# Fitting a helical minibinder to a DUF7344 domain

A lone tyrosine stood out at this site, the only aromatic side chain among leucines, small residues and scattered charges. It belonged to our target, a DUF7344 domain-containing protein from Halobellus, and facing it was a three-helix minibinder of 88 residues. Every structure and binding outcome here was computed rather than measured.

The target sequence: MVYSRNGADSSAERREDSEQLADDQLYQALASRTRRRLLFFLLDEKESTVETVATVLAGWNADETGSMSTAADRDKILLELSHNHLPRLEEAGLLSYDRQGGDLRIERLDPLLAALVSKSVDSERMPES

The starting binder: SEEEIEEAVDKLLDLMFIFLDKLEIVEKGGDSEEMKEEIIEEFMEKVEEPLKEFFGDDEKDKKRVKLFARIYVAIAISAFEEKQEENQ

At the outset, the binder's third helix ran past the target's Tyr27 toward Arg33 and Arg36, while all three helices met a hydrophobic patch around the target's Leu112 and Leu116. A script chose the changes, and we compared each variant with the working design, the best one so far.

## 1. Binder positions 51 and 68

We began with isoleucine in place of Leu51 and serine in place of Phe68, and the prediction classed this pair as strongly affinity-reducing. Leu51, in the second helix, had only grazed the target's Leu112, but Phe68, in the third, had rested against its Asp110, Leu112 and Leu113.

The variant found no reliable binding position. A small, polar serine probably left those leucines poorly covered, although the paired changes could not be separated. We kept the starting design.

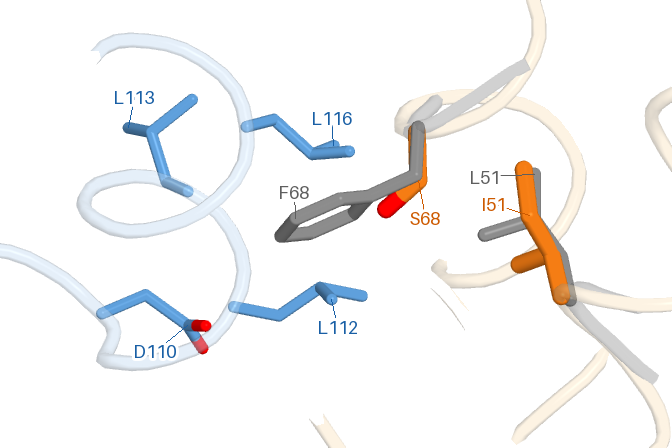
Serine in place of Phe68 and isoleucine in place of Leu51, overlaid on the earlier pose near target Asp110, Leu112, Leu113 and Leu116, with old side chains gray, new ones orange and target residues blue. Here and below, any dashes link polar atoms that lie close in one sampled model; the text counts only contacts that most of the models share.

## 2. Binder positions 25 and 80

With lysine in place of Ile25 and tyrosine in place of Phe80, the modelled complex strengthened. Neither position, in the first and third helices respectively, touched the target consistently before or after, so the contacts offered no explanation. More polar side chains may have suited the binder's own fold or surface. Both changes entered the working design.

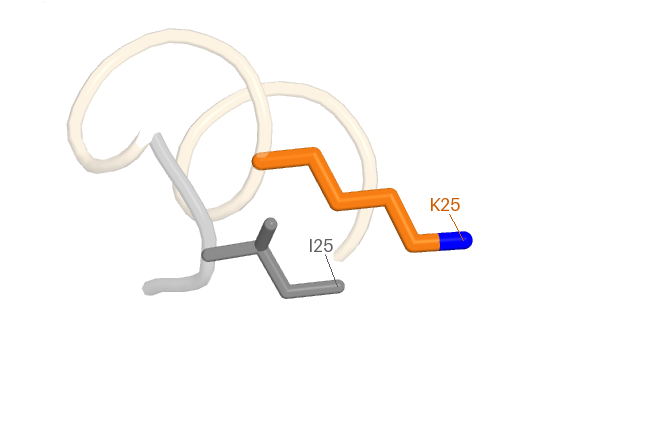
Lysine in place of Ile25, with no target residue close enough to be drawn.

## 3. Binder positions 74 and 82

We assessed proline in place of Ala74 with arginine in place of Glu82, and the binder was predicted to fall far short of the working design. Both sat in the third helix, where Ala74 had nestled against the target's Tyr27 and Glu82 had formed a salt bridge with its Arg33.

No convincing pose emerged. Proline tends to disrupt a helix, and arginine would have set positive charge against positive charge, so either could have been responsible. We kept neither.

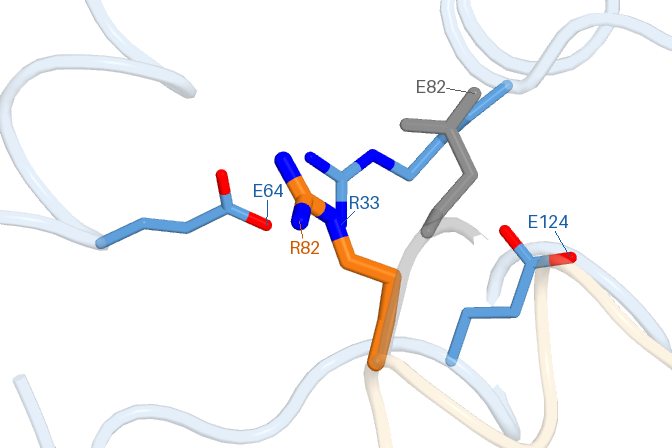
Arginine in place of Glu82, overlaid on the earlier pose near target Arg33, Glu64 and Glu124.

## 4. Binder position 13

Next came methionine in place of Leu13, and predicted binding held. This first-helix leucine had just brushed the target's Ser123, whereas methionine lay against its Lys119. One flexible, hydrophobic side chain apparently served as well as another beside these polar residues. Leucine stayed.

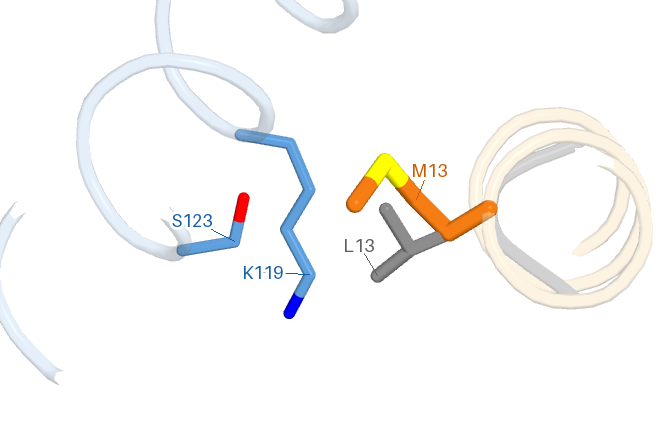
Methionine in place of Leu13, beside target Lys119 and Ser123.

## 5. Binder position 75

With tryptophan in place of Ile75, the binder was expected to grip the target far less well. Isoleucine, in the middle of the third helix, had leaned on the target's Arg36. Tryptophan kept that contact and also reached Leu116, Val117 and Ser120.

The surroundings shifted too. The binder's Val9 met target Leu116, its Asp10 formed a salt bridge with target Lys119, and its Ile71 traded target Leu113 for Leu30. The large ring may have forced a less favorable fit, a reminder that touching more of the target need not help. We retained isoleucine.

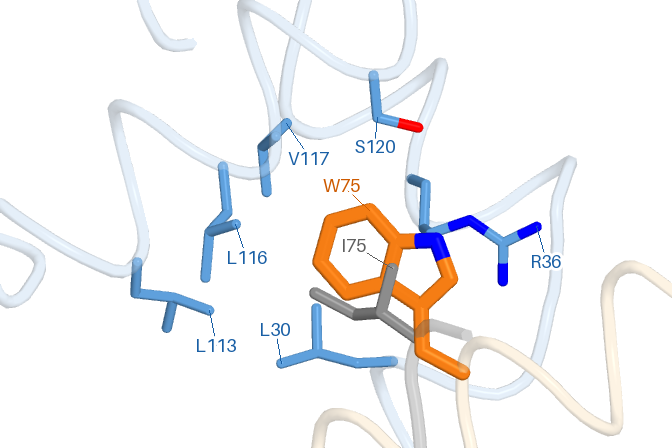
Tryptophan in place of Ile75, among target Leu30, Arg36, Leu113, Leu116, Val117 and Ser120.

## 6. Binder position 70

For the variant with glutamine in place of Arg70, predicted affinity was maintained. From the third helix, arginine had both lain against the target's Tyr27 and hydrogen-bonded to it. Glutamine kept only the packing, which suggested that the hydrogen bond and the positive charge were dispensable. The working design kept arginine.

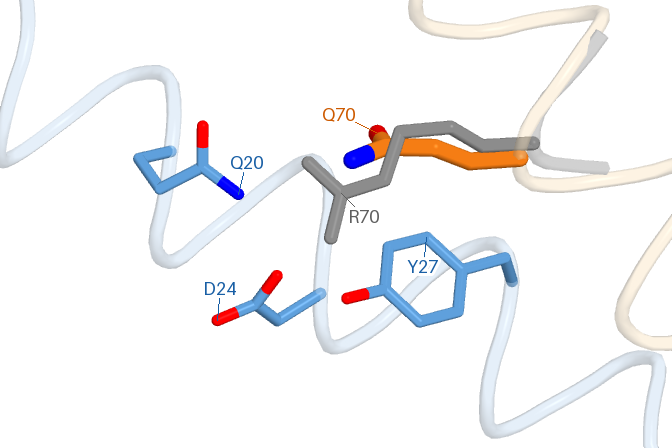
Glutamine in place of Arg70, near target Gln20, Asp24 and Tyr27.

## 7. Binder positions 55 and 82

Tyrosine in place of Phe55, together with asparagine in place of Glu82, was classed by the prediction as sharply affinity-reducing. Phe55, in the second helix, had covered the target's Leu112. Tyrosine still did, and it also touched and hydrogen-bonded to Asp110. Neutral asparagine gave up the salt bridge to the target's Arg33, only skimming that residue and Glu124.

Elsewhere, the binder's Arg64 lost its salt bridge to target Asp110, Phe68 left target Leu112, and Val9 left target Ala115. The binder's Ala8 and Ile71 picked up target Leu112 and Leu30, respectively. The new hydroxyl may have competed for Asp110, or the missing charge may have loosened the other end of the interface. We dropped both changes.

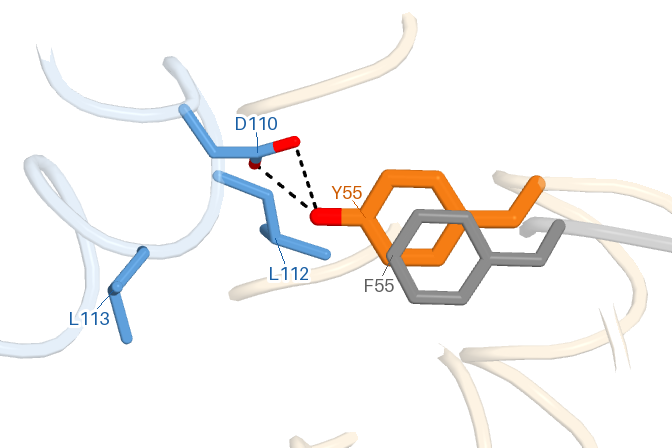
Tyrosine in place of Phe55, beside target Asp110, Leu112 and Leu113.

## 8. Binder position 82

With aspartate in place of Glu82, the computed complex stayed about as stable as before. The shorter acid still rested on the target's Arg33, but its salt bridge moved from that arginine to Arg36. With both nearby, negative charge seemed to matter more than exact reach. Glutamate remained.

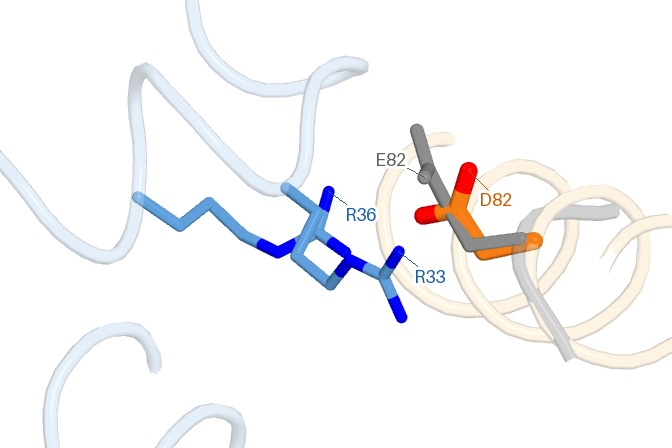
Aspartate in place of Glu82, with target Arg33 and Arg36.

## 9. Binder position 5

We assessed asparagine in place of Ile5, and in the prediction the binder badly underperformed the working design. Near the start of the first helix, isoleucine had covered the target's Pro111 and Leu112. With asparagine, the binder could not be placed with any confidence. A polar amide was presumably a poor partner for those nonpolar side chains, and we kept isoleucine.

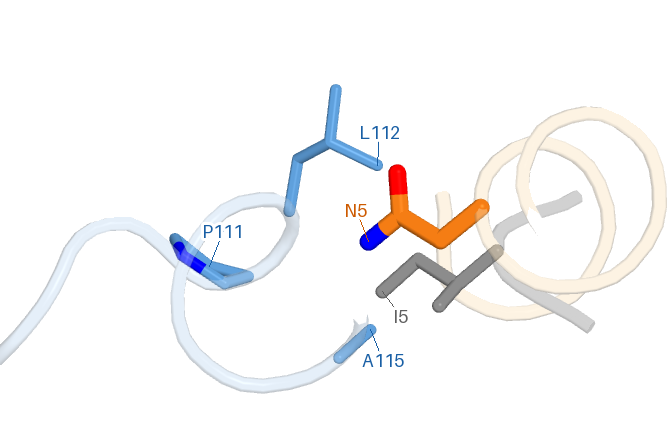
Asparagine in place of Ile5, near target Pro111, Leu112 and Ala115.

## 10. Binder position 79

Then came arginine in place of Ala79, and predicted binding improved. This third-helix alanine had scarcely reached the target's Arg36 and Glu124. Arginine extended along its Ser123 and Glu124 and hydrogen-bonded to Ser123. In the first helix, the binder's Val9 and Leu13 also settled against target Leu116 and Ser123, respectively.

A long hydrogen-bond donor seemed to bridge a gap that alanine had left open. Its charge may also have suited the nearby glutamate, although no salt bridge appeared. Arg79 joined the working design.

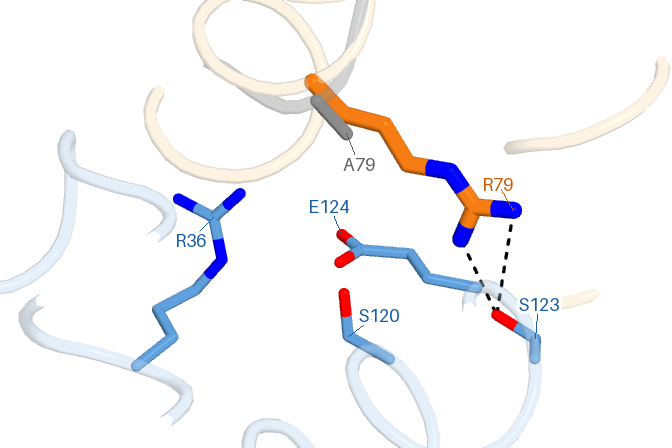
Arginine in place of Ala79, among target Arg36, Ser120, Ser123 and Glu124.

## 11. Binder position 5

With tyrosine in place of Ile5, the modelled binder gripped the target less well. Tyrosine met the same target residues, Pro111 and Leu112, so the contacts alone did not explain the decline. It was milder than the one with asparagine, suggesting that a ring supplied some hydrophobic cover but fitted less neatly than a compact, branched side chain. Isoleucine stayed.

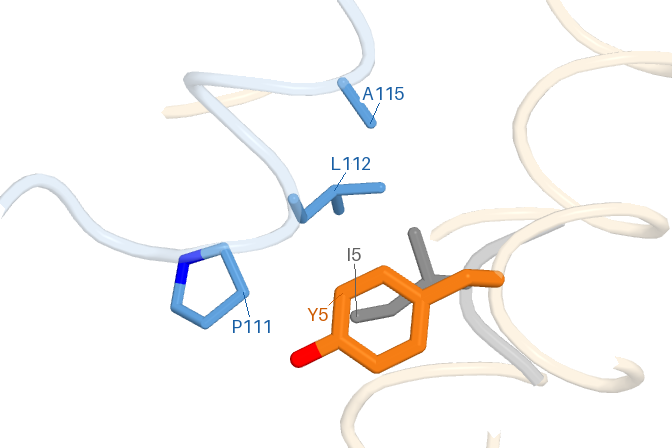
Tyrosine in place of Ile5, beside target Pro111, Leu112 and Ala115.

## 12. Binder positions 13 and 24

The variant with methionine in place of both Leu13 and Glu24 kept about the same predicted affinity. Position 13 again exchanged the target's Ser123 for its Lys119. Position 24, further along the first helix, had no lasting target contact with either side chain, which probably explained its tolerance. Neither change was carried forward.

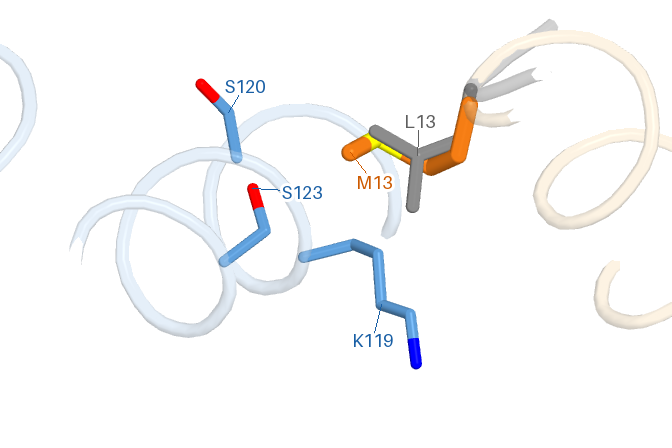
Methionine in place of Leu13, near target Lys119, Ser120 and Ser123.

## 13. Binder positions 24 and 48

Methionine in place of Glu24, now with phenylalanine in place of Glu48, was predicted to be strongly affinity-reducing. Neither glutamate had held a steady target contact, yet the variant had no dependable pose, so lost contacts could not account for it.

Because Met24 had just been tolerated, suspicion fell on Phe48 in the second helix, or on the combination. Trading surface charges for hydrophobic groups may have unsettled the binder itself. Both glutamates stayed.

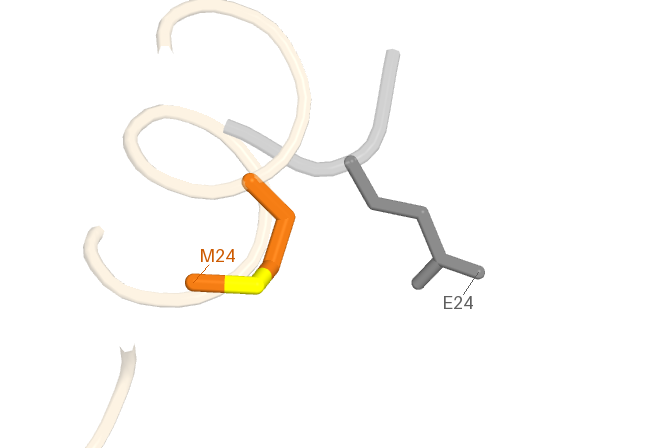
Methionine in place of Glu24, overlaid on the earlier pose, with no target residue close enough to be drawn.

## 14. Binder positions 17 and 70

With methionine in place of Phe17 and glutamine in place of Arg70, the predicted complex held together much as before. Phe17, in the first helix, had made only glancing contact with the target's Ser123, and methionine made no regular contact at all. Glutamine lay against the target's Tyr27 just as arginine had. Little seemed to be lost or gained, and we left the working design alone.

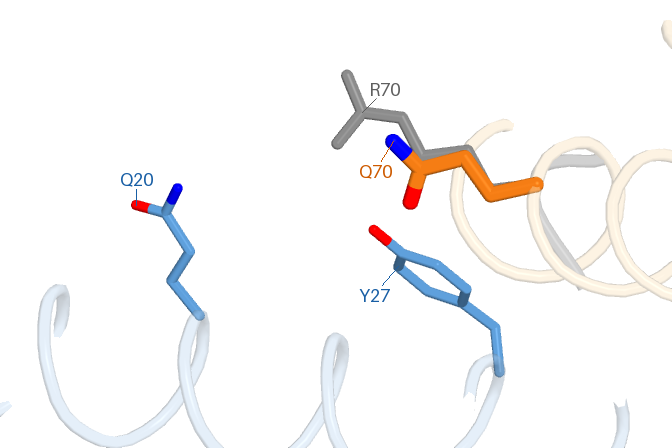
Glutamine in place of Arg70, beside target Gln20 and Tyr27.

## 15. Binder position 13

We assessed methionine in place of Leu13 by itself, now with Arg79 present, and the binder was computed to perform like the working design. Its contact again moved from the target's Ser123 to Lys119, while the binder's Ile5 slipped off target Leu112. The first helix could apparently absorb this small adjustment. We kept leucine.

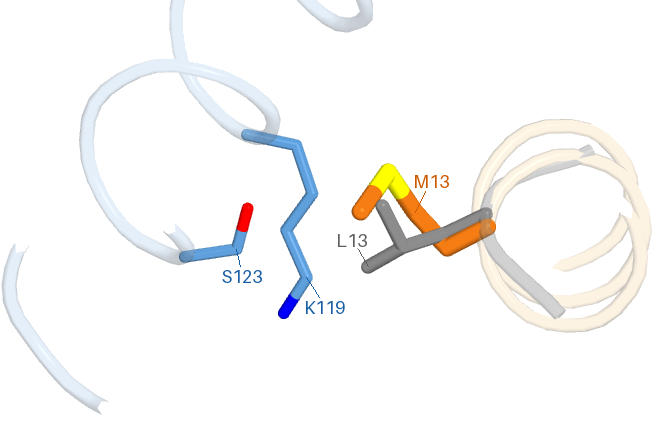
Methionine in place of Leu13, with target Lys119 and Ser123.

## 16. Binder position 82

We returned to aspartate in place of Glu82, and predicted binding held. In this working design, glutamate had rested on the target's Arg33 and hydrogen-bonded to its backbone. Aspartate stayed against Arg33 but exchanged that bond for a salt bridge. Either acid seemed able to find a partner here, and glutamate remained.

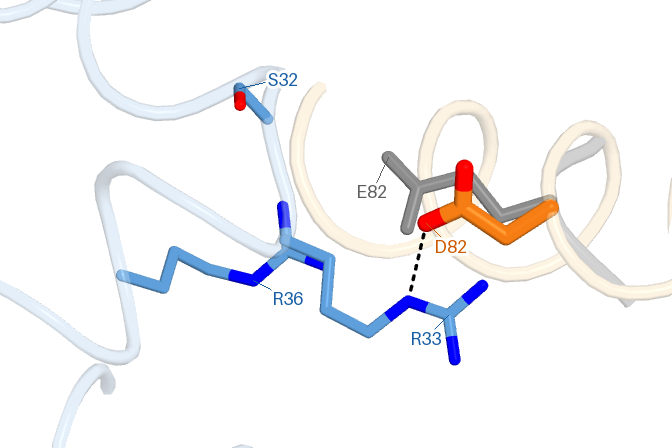
Aspartate in place of Glu82, near target Ser32, Arg33 and Arg36.

## What this target wanted

The best design was variant 10, which carried lysine in place of Ile25, arginine in place of Ala79 and tyrosine in place of Phe80. It was predicted to bind better than the starting design, with a confidently modelled interface.

Its sequence: SEEEIEEAVDKLLDLMFIFLDKLEKVEKGGDSEEMKEEIIEEFMEKVEEPLKEFFGDDEKDKKRVKLFARIYVAIAISRYEEKQEENQ

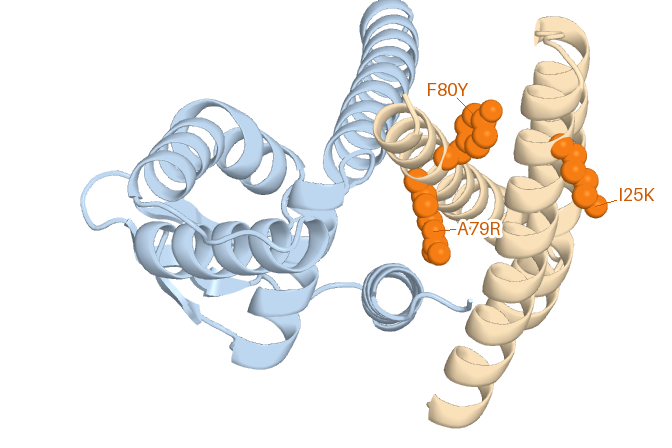
The whole final complex, with the target pale blue, the binder pale orange and the side chains that differ from the start shown as orange spheres.

The predictions favored hydrophobic cover for the target's patch from Pro111 to Leu116. The binder supplied it through Ile5, Val9, Leu12, Phe54, Phe55, Phe68 and Tyr72, with Ile71 linking this patch to the target's Leu26 and Tyr27. Fit seemed to matter, since isoleucine was preferred to asparagine or tyrosine at binder position 5, and to tryptophan at 75. Against the target's Tyr27, the binder kept a small Ala74, and either arginine or glutamine served at 70.

Around that core, the predictions favored complementary polar groups. Binder position 79 did better with a long arginine reaching the target's Ser123 and Glu124, and position 82 accepted either acid beside the target's Arg33 and Arg36. The model also showed the binder's Ser78 hydrogen-bonding to target Arg36 and the Ala31 backbone, and salt bridges from binder Lys63, Arg64 and Glu86 to target Glu19, Asp110 and Arg33, respectively, though none of these was tested directly.

The clearest things to avoid were a polar side chain at binder position 5 and a bulky ring at 75. On the weaker evidence of paired changes, the predictions also argued against a small polar residue at 68, a hydroxyl on the ring at 55, proline at 74, loss of the acid at 82, and hydrophobic replacements for Glu24 and Glu48 together.